The target is UPF0235 protein Shel_02050 from Slackia heliotrinireducens: MISDTLGPMSSDVTQIPIHATPKAQRNAVAGVKADDTGRLEVQVRVTVAPEGGKANKAVCETLAKAIGVSKSKVSIVRGETSRHKMAQVEAPSADIEAWMDGLPRL

The starting binder is a nanobody, numbered sequentially along its chain: QVQLVESGGGSVQPGGSLRLSCVVSGYTSSIHFVGWFRQVPGKGLEWVSGILRKSGYPYYADSVKGRFTISQDNAKNTVYLQMNSLKPEDTAMYYCAALDRSGIFSPEYDYWGKGTQVTVSS

Computed backbone of the complex, before any changes:
Amino acid sequence: MISDTLGPMSSDVTQIPIHATPKAQRNAVAGVKADDTGRLEVQVRVTVAPEGGKANKAVCETLAKAIGVSKSKVSIVRGETSRHKMAQVEAPSADIEAWMDGLPRL
Amino acid sequence: QVQLVESGGGSVQPGGSLRLSCVVSGYTSSIHFVGWFRQVPGKGLEWVSGILRKSGYPYYADSVKGRFTISQDNAKNTVYLQMNSLKPEDTAMYYCAALDRSGIFSPEYDYWGKGTQVTVSS
């Protein structure tokens, strides 16, 4: 029988504010930093140039690898042409919070 | 429901010190990040400092680094802003604000206090 209670099963989508740095030496999630407005942003470095969708694809792949989800579960939903982006991840907010707790503070 | 109450504002001479307090009450276990903002009349809000509640890791705006220290006492659900070497340009209404864990990724803070006035003048 399929569970009659939908416990903490993930159907959640969690949004992550990020700052993307293109033309870096490597693809990496570097840590968490507060921006000038006091917003917490995950710092993502990608090797590709900032133009077009290639940077966004690299950001999503880099995030997916760091979080441990398939890249199909990560997309950019705001700021496609900005270094300040909102990523969307198909994962529970509690899992993403736990993941972020382990990141370096910058 | 989360509530934030600031205190500790007042008037001091340049070079003086004040310690602001922000008491966080209600549903406090969900609060992830607590920040201080300030506003001079006729200007927008300026972020000053913030602290990660779980780790206690502090963040500062460049304008206050080295002069202000944010800290917390989780047993009292209170965040402090120690303001040293105060300057006339630090004169503002200071607001405490908090991010809920469900809003950790929000561009806007979820809860705001009513503010406490800091005045630095001769």

All structures and outcomes here are computed rather than measured, so real binding may differ.

Is F33E with I104R and P107G a gain, a loss or neutral for binding? A large predicted loss. In the starting binder, F33 rests on target L40, I104 on target M100 and P107 on target R39. The mutant cannot be placed reliably on the target, so there are no new contacts to show which change is responsible. The starting design remains the parent sequence, the best so far and the one we build on.

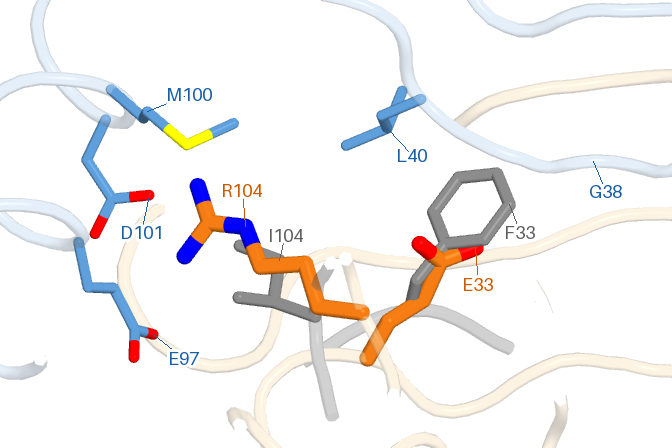
Binder changes I104R and F33E near target L40, E97 and M100, with old side chains in gray, new ones in orange and target residues in blue. Each close-up shows one of several predicted models, with close polar atoms joined by dashes; some don't hold up in repeat predictions, and the text doesn't count them.

Would a mutant with Y57N and P107G be preferred over the parent sequence? Yes, it is predicted to bind far better, and both changes carry forward. Where binder Y57 simply leans on target R105, N57 also hydrogen bonds to it and to target D101, backbone included. Binder G107 only grazes target T37 and R39.

The binder shifts as well. Its S55 and P58 gain hydrogen bonds to target D101 and R105, respectively, while its L52 leaves target R105, its K54 loses a salt bridge to target D101, and its Y59 loses a hydrogen bond to the backbone of target V32. A compact amide plausibly suits this polar patch, though neither change is tested alone.

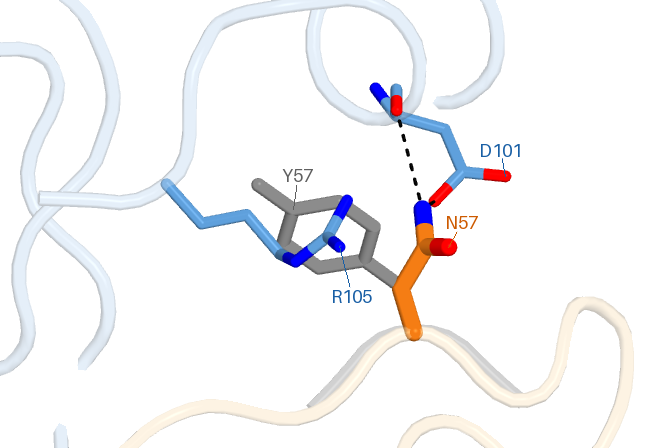
Binder change Y57N beside target D101 and R105, with the old binder laid onto the new pose.

Does P58A reduce how well the binder holds on? No, the predicted hold becomes firmer, and A58 joins the parent sequence. Binder P58 lies against target R105 and hydrogen bonds to it through the backbone, whereas alanine hardly reaches it. Binder S55 and N57 also lose hydrogen bonds to target side chains, although N57 keeps its bond to the backbone of target D101. These thinner contacts do not explain the improvement.

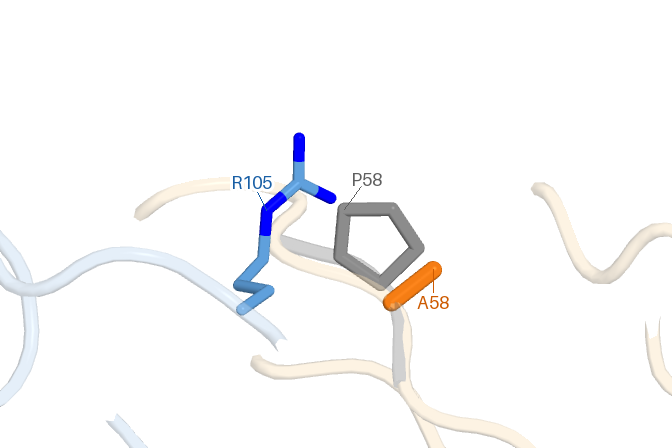
Binder change P58A beside target R105.

What's the call on T28I, F33M and I104R together: keep, cut or indifferent? Keep; predicted binding improves, and all three enter the parent sequence. Binder position 28 has no lasting contact either way, and M33 takes over from F33 against target L40. Binder I104 by now only skims target E97, but R104 forms a salt bridge with it and a hydrogen bond to target S93. Binder F105 also gains contact with target I16.

A positive charge beside an acidic helix is an appealing explanation, but the credit belongs to the group. With I104R and P107G both accepted, suspicion for the first mutant's loss falls on F33E, which would put a charge against the target's hydrophobic L40, albeit in a different parent sequence.

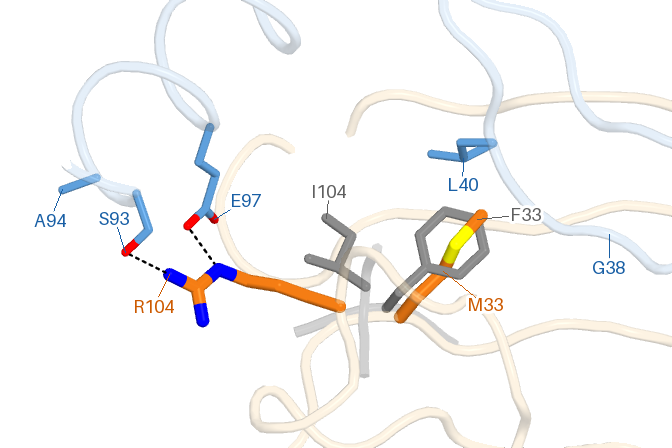
Binder changes I104R and F33M with target L40, S93 and E97.

Do H32Y, K54R and G103D add up to a gain, a loss or neither? Neither, in the prediction, so the parent sequence stays. Binder Y32 sits more fully against target E97 than histidine does. Binder position 54 only brushes that glutamate as lysine or arginine, and position 103 has no steady partner before or after.

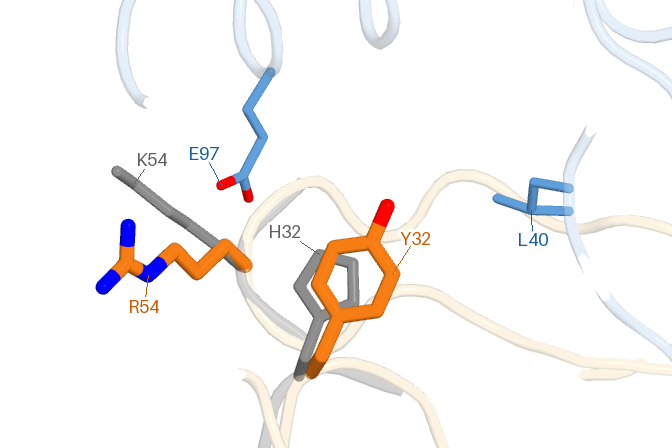
Binder changes H32Y and K54R near target L40 and E97.

Would H32Y alone be preferred for engaging the target? No; neither version is expected to bind better. The larger ring again turns a glancing touch on target E97 into closer packing, which apparently adds little.

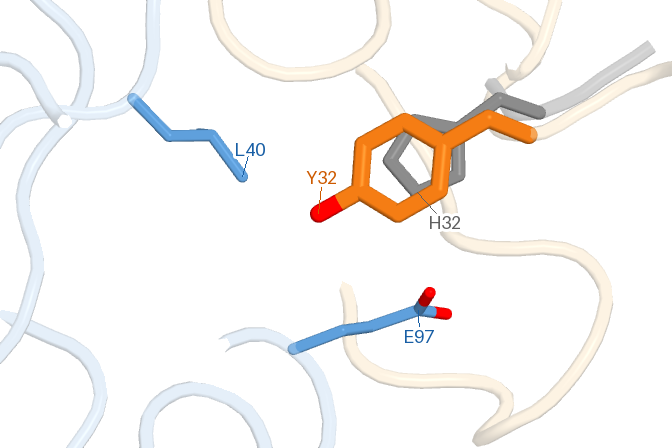
Binder change H32Y near target L40 and E97.

Does E108R loosen the binder's hold? No, the modelled hold is about the same. Neither side chain makes a stable contact with the target, which may be why reversing the charge is tolerated. Binder H32 settles against target E97, but the change is not carried forward.

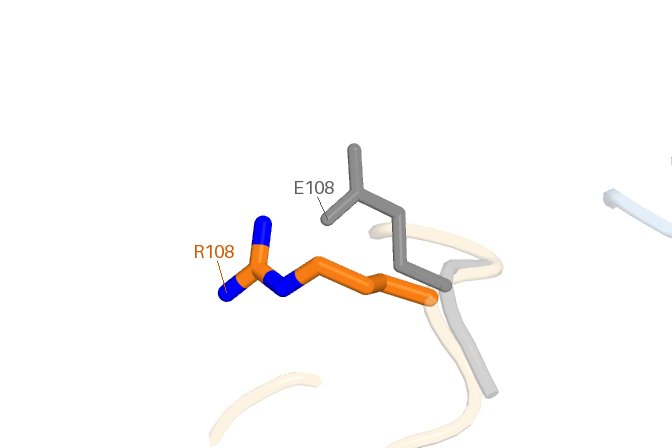
Binder change E108R, with no target residue close enough to draw.

Keep, cut or indifferent on K54R with G103D? Indifferent; computed binding is flat. Like the lysine it replaces, binder R54 only just reaches target E97, and D103 finds no regular partner. Binder H32 again rests on target E97 without evident benefit.

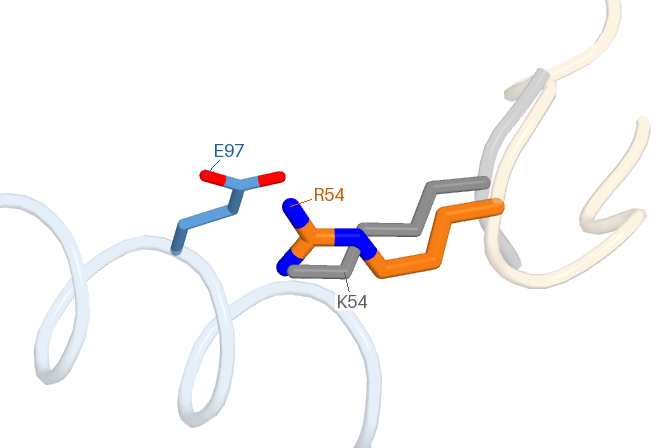
Binder change K54R near target E97.

How should we label S55N with R101P and S106N: gain, loss or neutral? A loss, and a large one in the prediction. Binder R101 forms a salt bridge with target E97 in the parent sequence, and proline gives it up. Binder R104 also loses its hydrogen bond to target S93, and binder F105 leaves target I16.

There are new contacts too: binder N55 hydrogen bonds to target D101, binder position 106 trades a light touch on target R39 for packing against target M86, and binder K54 pairs with target E97 and D101. Losing the arginine and constraining its loop with proline may outweigh these, though the changes cannot be separated.

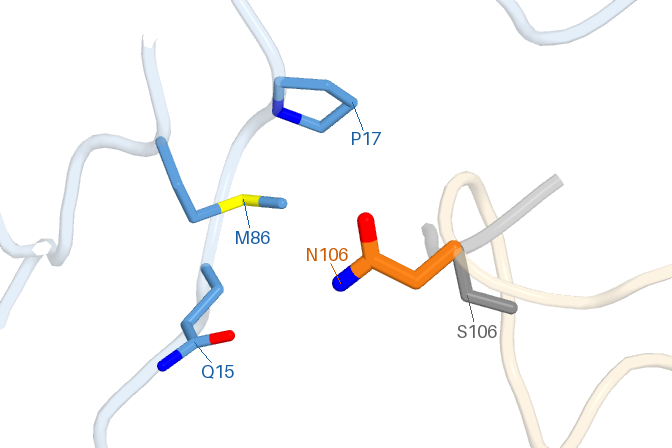
Binder change S106N with target Q15, P17 and M86.

Would G107L with Y109S be preferred over the parent sequence? No, the parent sequence is predicted to bind far better. Its G107 lightly touches target R39, and its Y109 skims target T37 and G38. The mutant has no dependable placement, and such faint contacts do not explain the drop. Either residue might be helping to shape the binder's CDR3 loop.

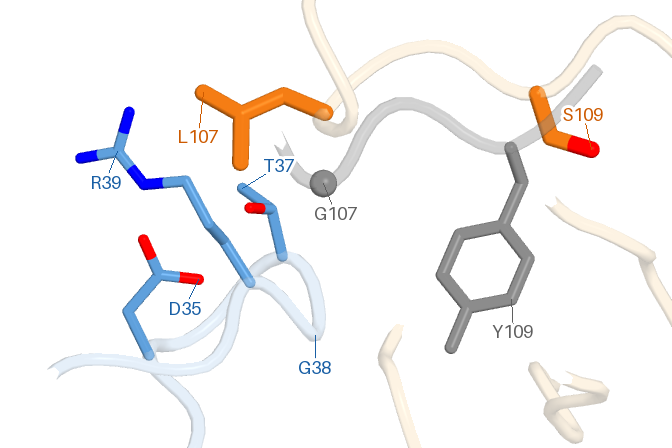
Binder changes G107L and Y109S near target T37, G38 and R39, with the mutant laid onto the earlier design's pose.

Do L52P, N57S and R101S reduce the binder's grip? Yes, the predicted grip is much weaker. Binder P52 gives up leucine's contact with target L40, and binder S101 loses the salt bridge to target E97. Binder S57 hydrogen bonds to target R105 in place of the D101 backbone, while binder F105 slips off target I16 and E97. Removal of R101 again accompanies a large loss, but the other changes could contribute.

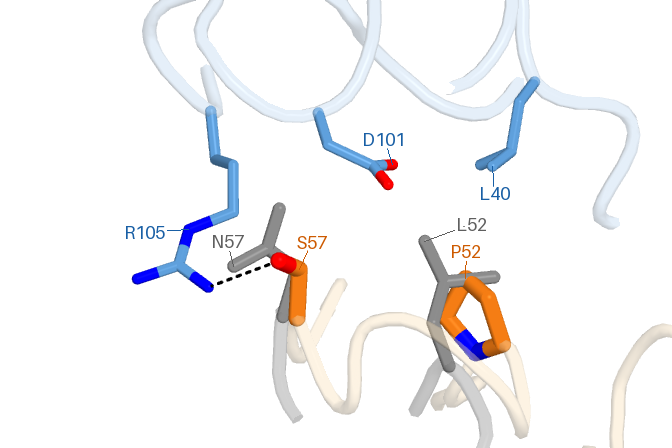
Binder changes N57S and L52P with target L40, D101 and R105.

What about K54R by itself: keep, cut or indifferent? Indifferent; expected binding stays level. This time the arginine turns lysine's marginal contact with target E97 into a salt bridge. That glutamate already pairs with binder R101 and R104, so another positive partner may have little to offer.

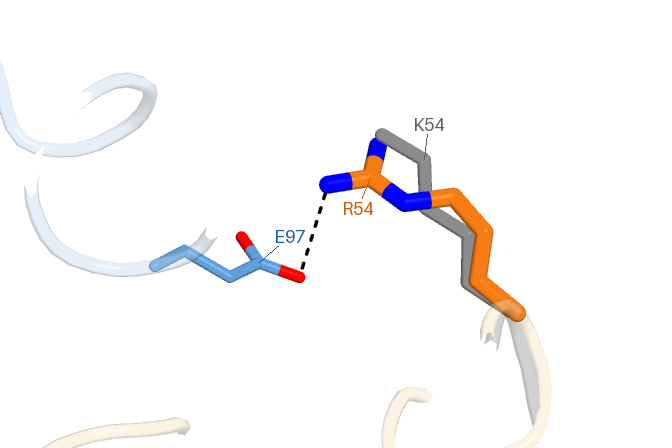
Binder change K54R beside target E97.

Is H32Y paired with K54R a gain, a loss or neutral? Neutral, as computed. Binder Y32 lies closer against target E97 than histidine does, while binder R54 stays at the fringe of that residue, much like lysine. Neither change is adopted.

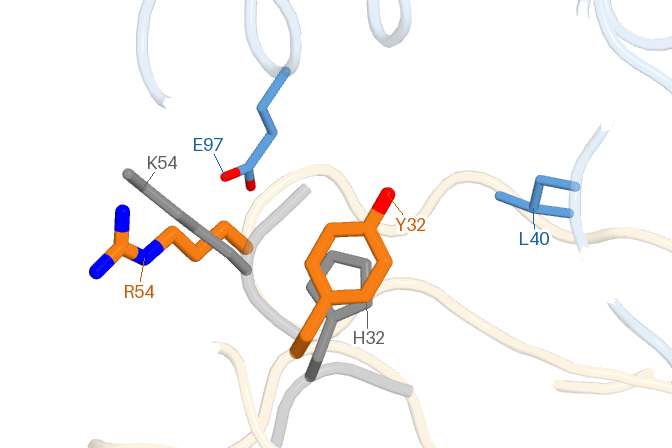
Binder changes H32Y and K54R with target L40 and E97.

Would G103D alone have the edge over the parent sequence? No; the two are predicted to bind about equally. Neither glycine nor aspartate consistently meets the target here, which probably explains the tolerance. Binder H32 moves against target E97, and the parent sequence stands.

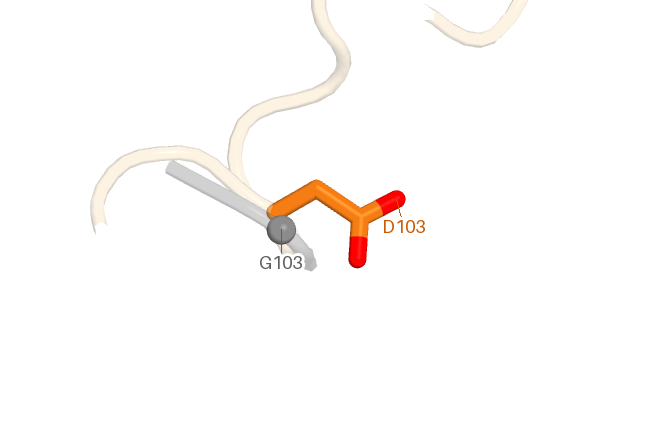
Binder change G103D, with no target residue near enough to show.

Does S55I weaken the hold on the target? Yes, the predicted hold falls sharply. Binder S55 makes only slight contact with target D101, yet with isoleucine there is no convincing bound arrangement. This change stands alone, so the loss is its own. A bulky, branched hydrophobe may fit poorly beside the aspartate or distort the binder's CDR2 loop.

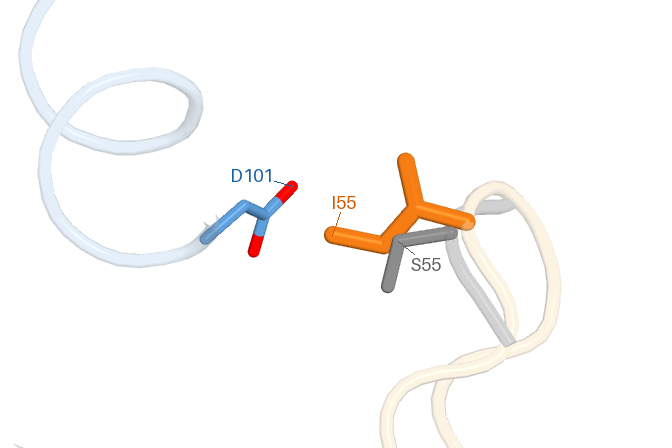
Binder change S55I near target D101, with the mutant laid onto the earlier design's pose.

What's the verdict on H32K, K54E and F105V: keep, cut or indifferent? Cut; modelled binding is much worse. Binder F105 nestles among target T14, I16, S93, I96, E97 and M100, whereas valine merely skims target residues T14 to P17. Binder K32 stays marginal at target E97, and binder E54 loses touch with it. Binder R101 also loses its salt bridge, and R104 its hydrogen bond. Valine is probably too small for the ring's space, though adding negative charge near an acidic helix could hurt too.

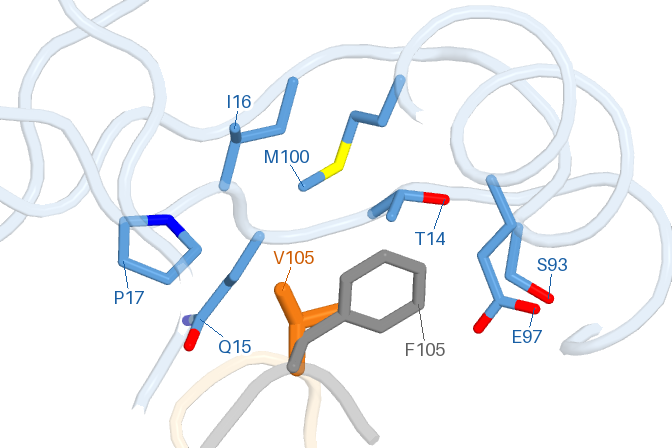
Binder change F105V among target T14, Q15, I16, P17, S93, E97 and M100.

Does H32K with S55N and A58Q count as a gain, a loss or neutral? A large predicted loss. Binder K32 gains a salt bridge to target E97 and binder N55 a hydrogen bond to target D101, while Q58, like alanine, scarcely meets target R105. Meanwhile, binder R101 loses its salt bridge to target E97, R104 its hydrogen bond to target S93, and F105 its contact with target I16. The new interactions may come at the expense of more useful ones in CDR3.

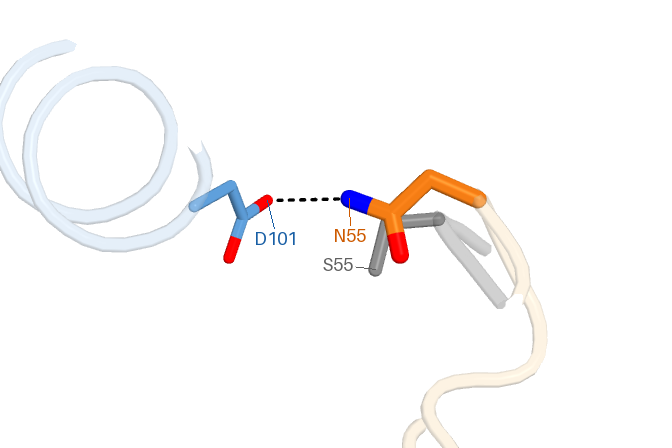
Binder change S55N beside target D101.

Would a mutant with R101G, R104S and F105H be preferred? No, the parent sequence is expected to bind far better. The binder shifts, and none of the new residues keeps a steady contact. The salt bridges to target E97, the hydrogen bond to target S93 and the phenylalanine's broad packing all disappear, suggesting that these positions matter as a group.

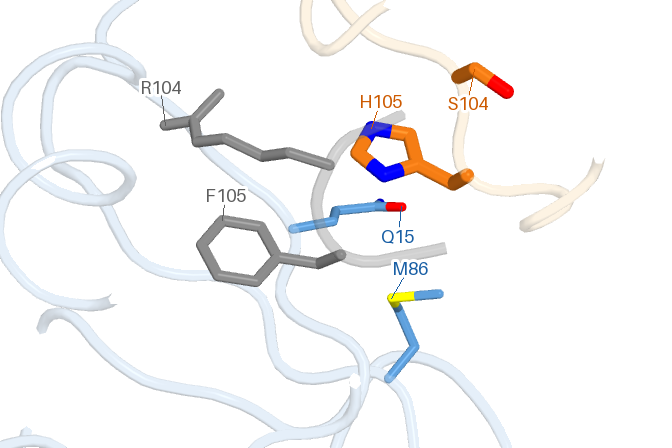
Binder changes F105H and R104S near target Q15 and M86, with the old binder laid onto the new pose.

The best design overall carries T28I, F33M, Y57N, P58A, I104R and P107G. It is predicted to bind far better than the start, with a confidently modelled interface.

Its sequence is: QVQLVESGGGSVQPGGSLRLSCVVSGYISSIHMVGWFRQVPGKGLEWVSGILRKSGNAYYADSVKGRFTISQDNAKNTVYLQMNSLKPEDTAMYYCAALDRSGRFSGEYDYWGKGTQVTVSS

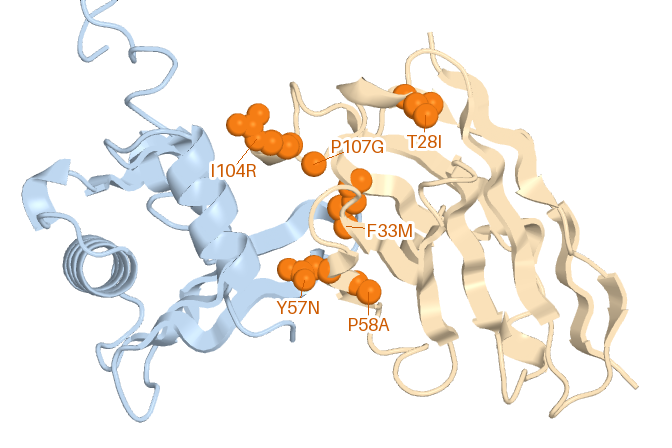
The whole final complex, with the target in pale blue, the binder in pale orange and side chains that differ from the start as orange spheres.

So what does this target want from a binder? The predictions favor arginines at binder positions 101 and 104 to pair with target E97, next to a large hydrophobic ring at 105 that lies against target I16, I96 and M100. They also favor hydrophobic side chains at binder positions 33 and 52 to cover target L40, and a compact polar residue, asparagine, at 57 to meet target R105 and the D101 backbone. Much of this rests on grouped changes, so individual contributions are inferred.

Several untested residues complete the modelled interface. Binder W47 lies on target A34, T37 and G38, and binder Y59 on target V32, L40 and R105. Binder D62 pairs with target K33, while binder K65 hydrogen bonds to the backbone of target L106 despite sitting near that lysine's like charge.

Elsewhere in the binder, the predictions favor the small residues S55, A58 and G107, and are indifferent to H32Y, K54R, G103D and E108R. They argue against isoleucine at 55, against G107L with Y109S, and probably against an acid at 33. They also warn against trading away the contacts of R101, R104 and F105, even for new hydrogen bonds or salt bridges nearby.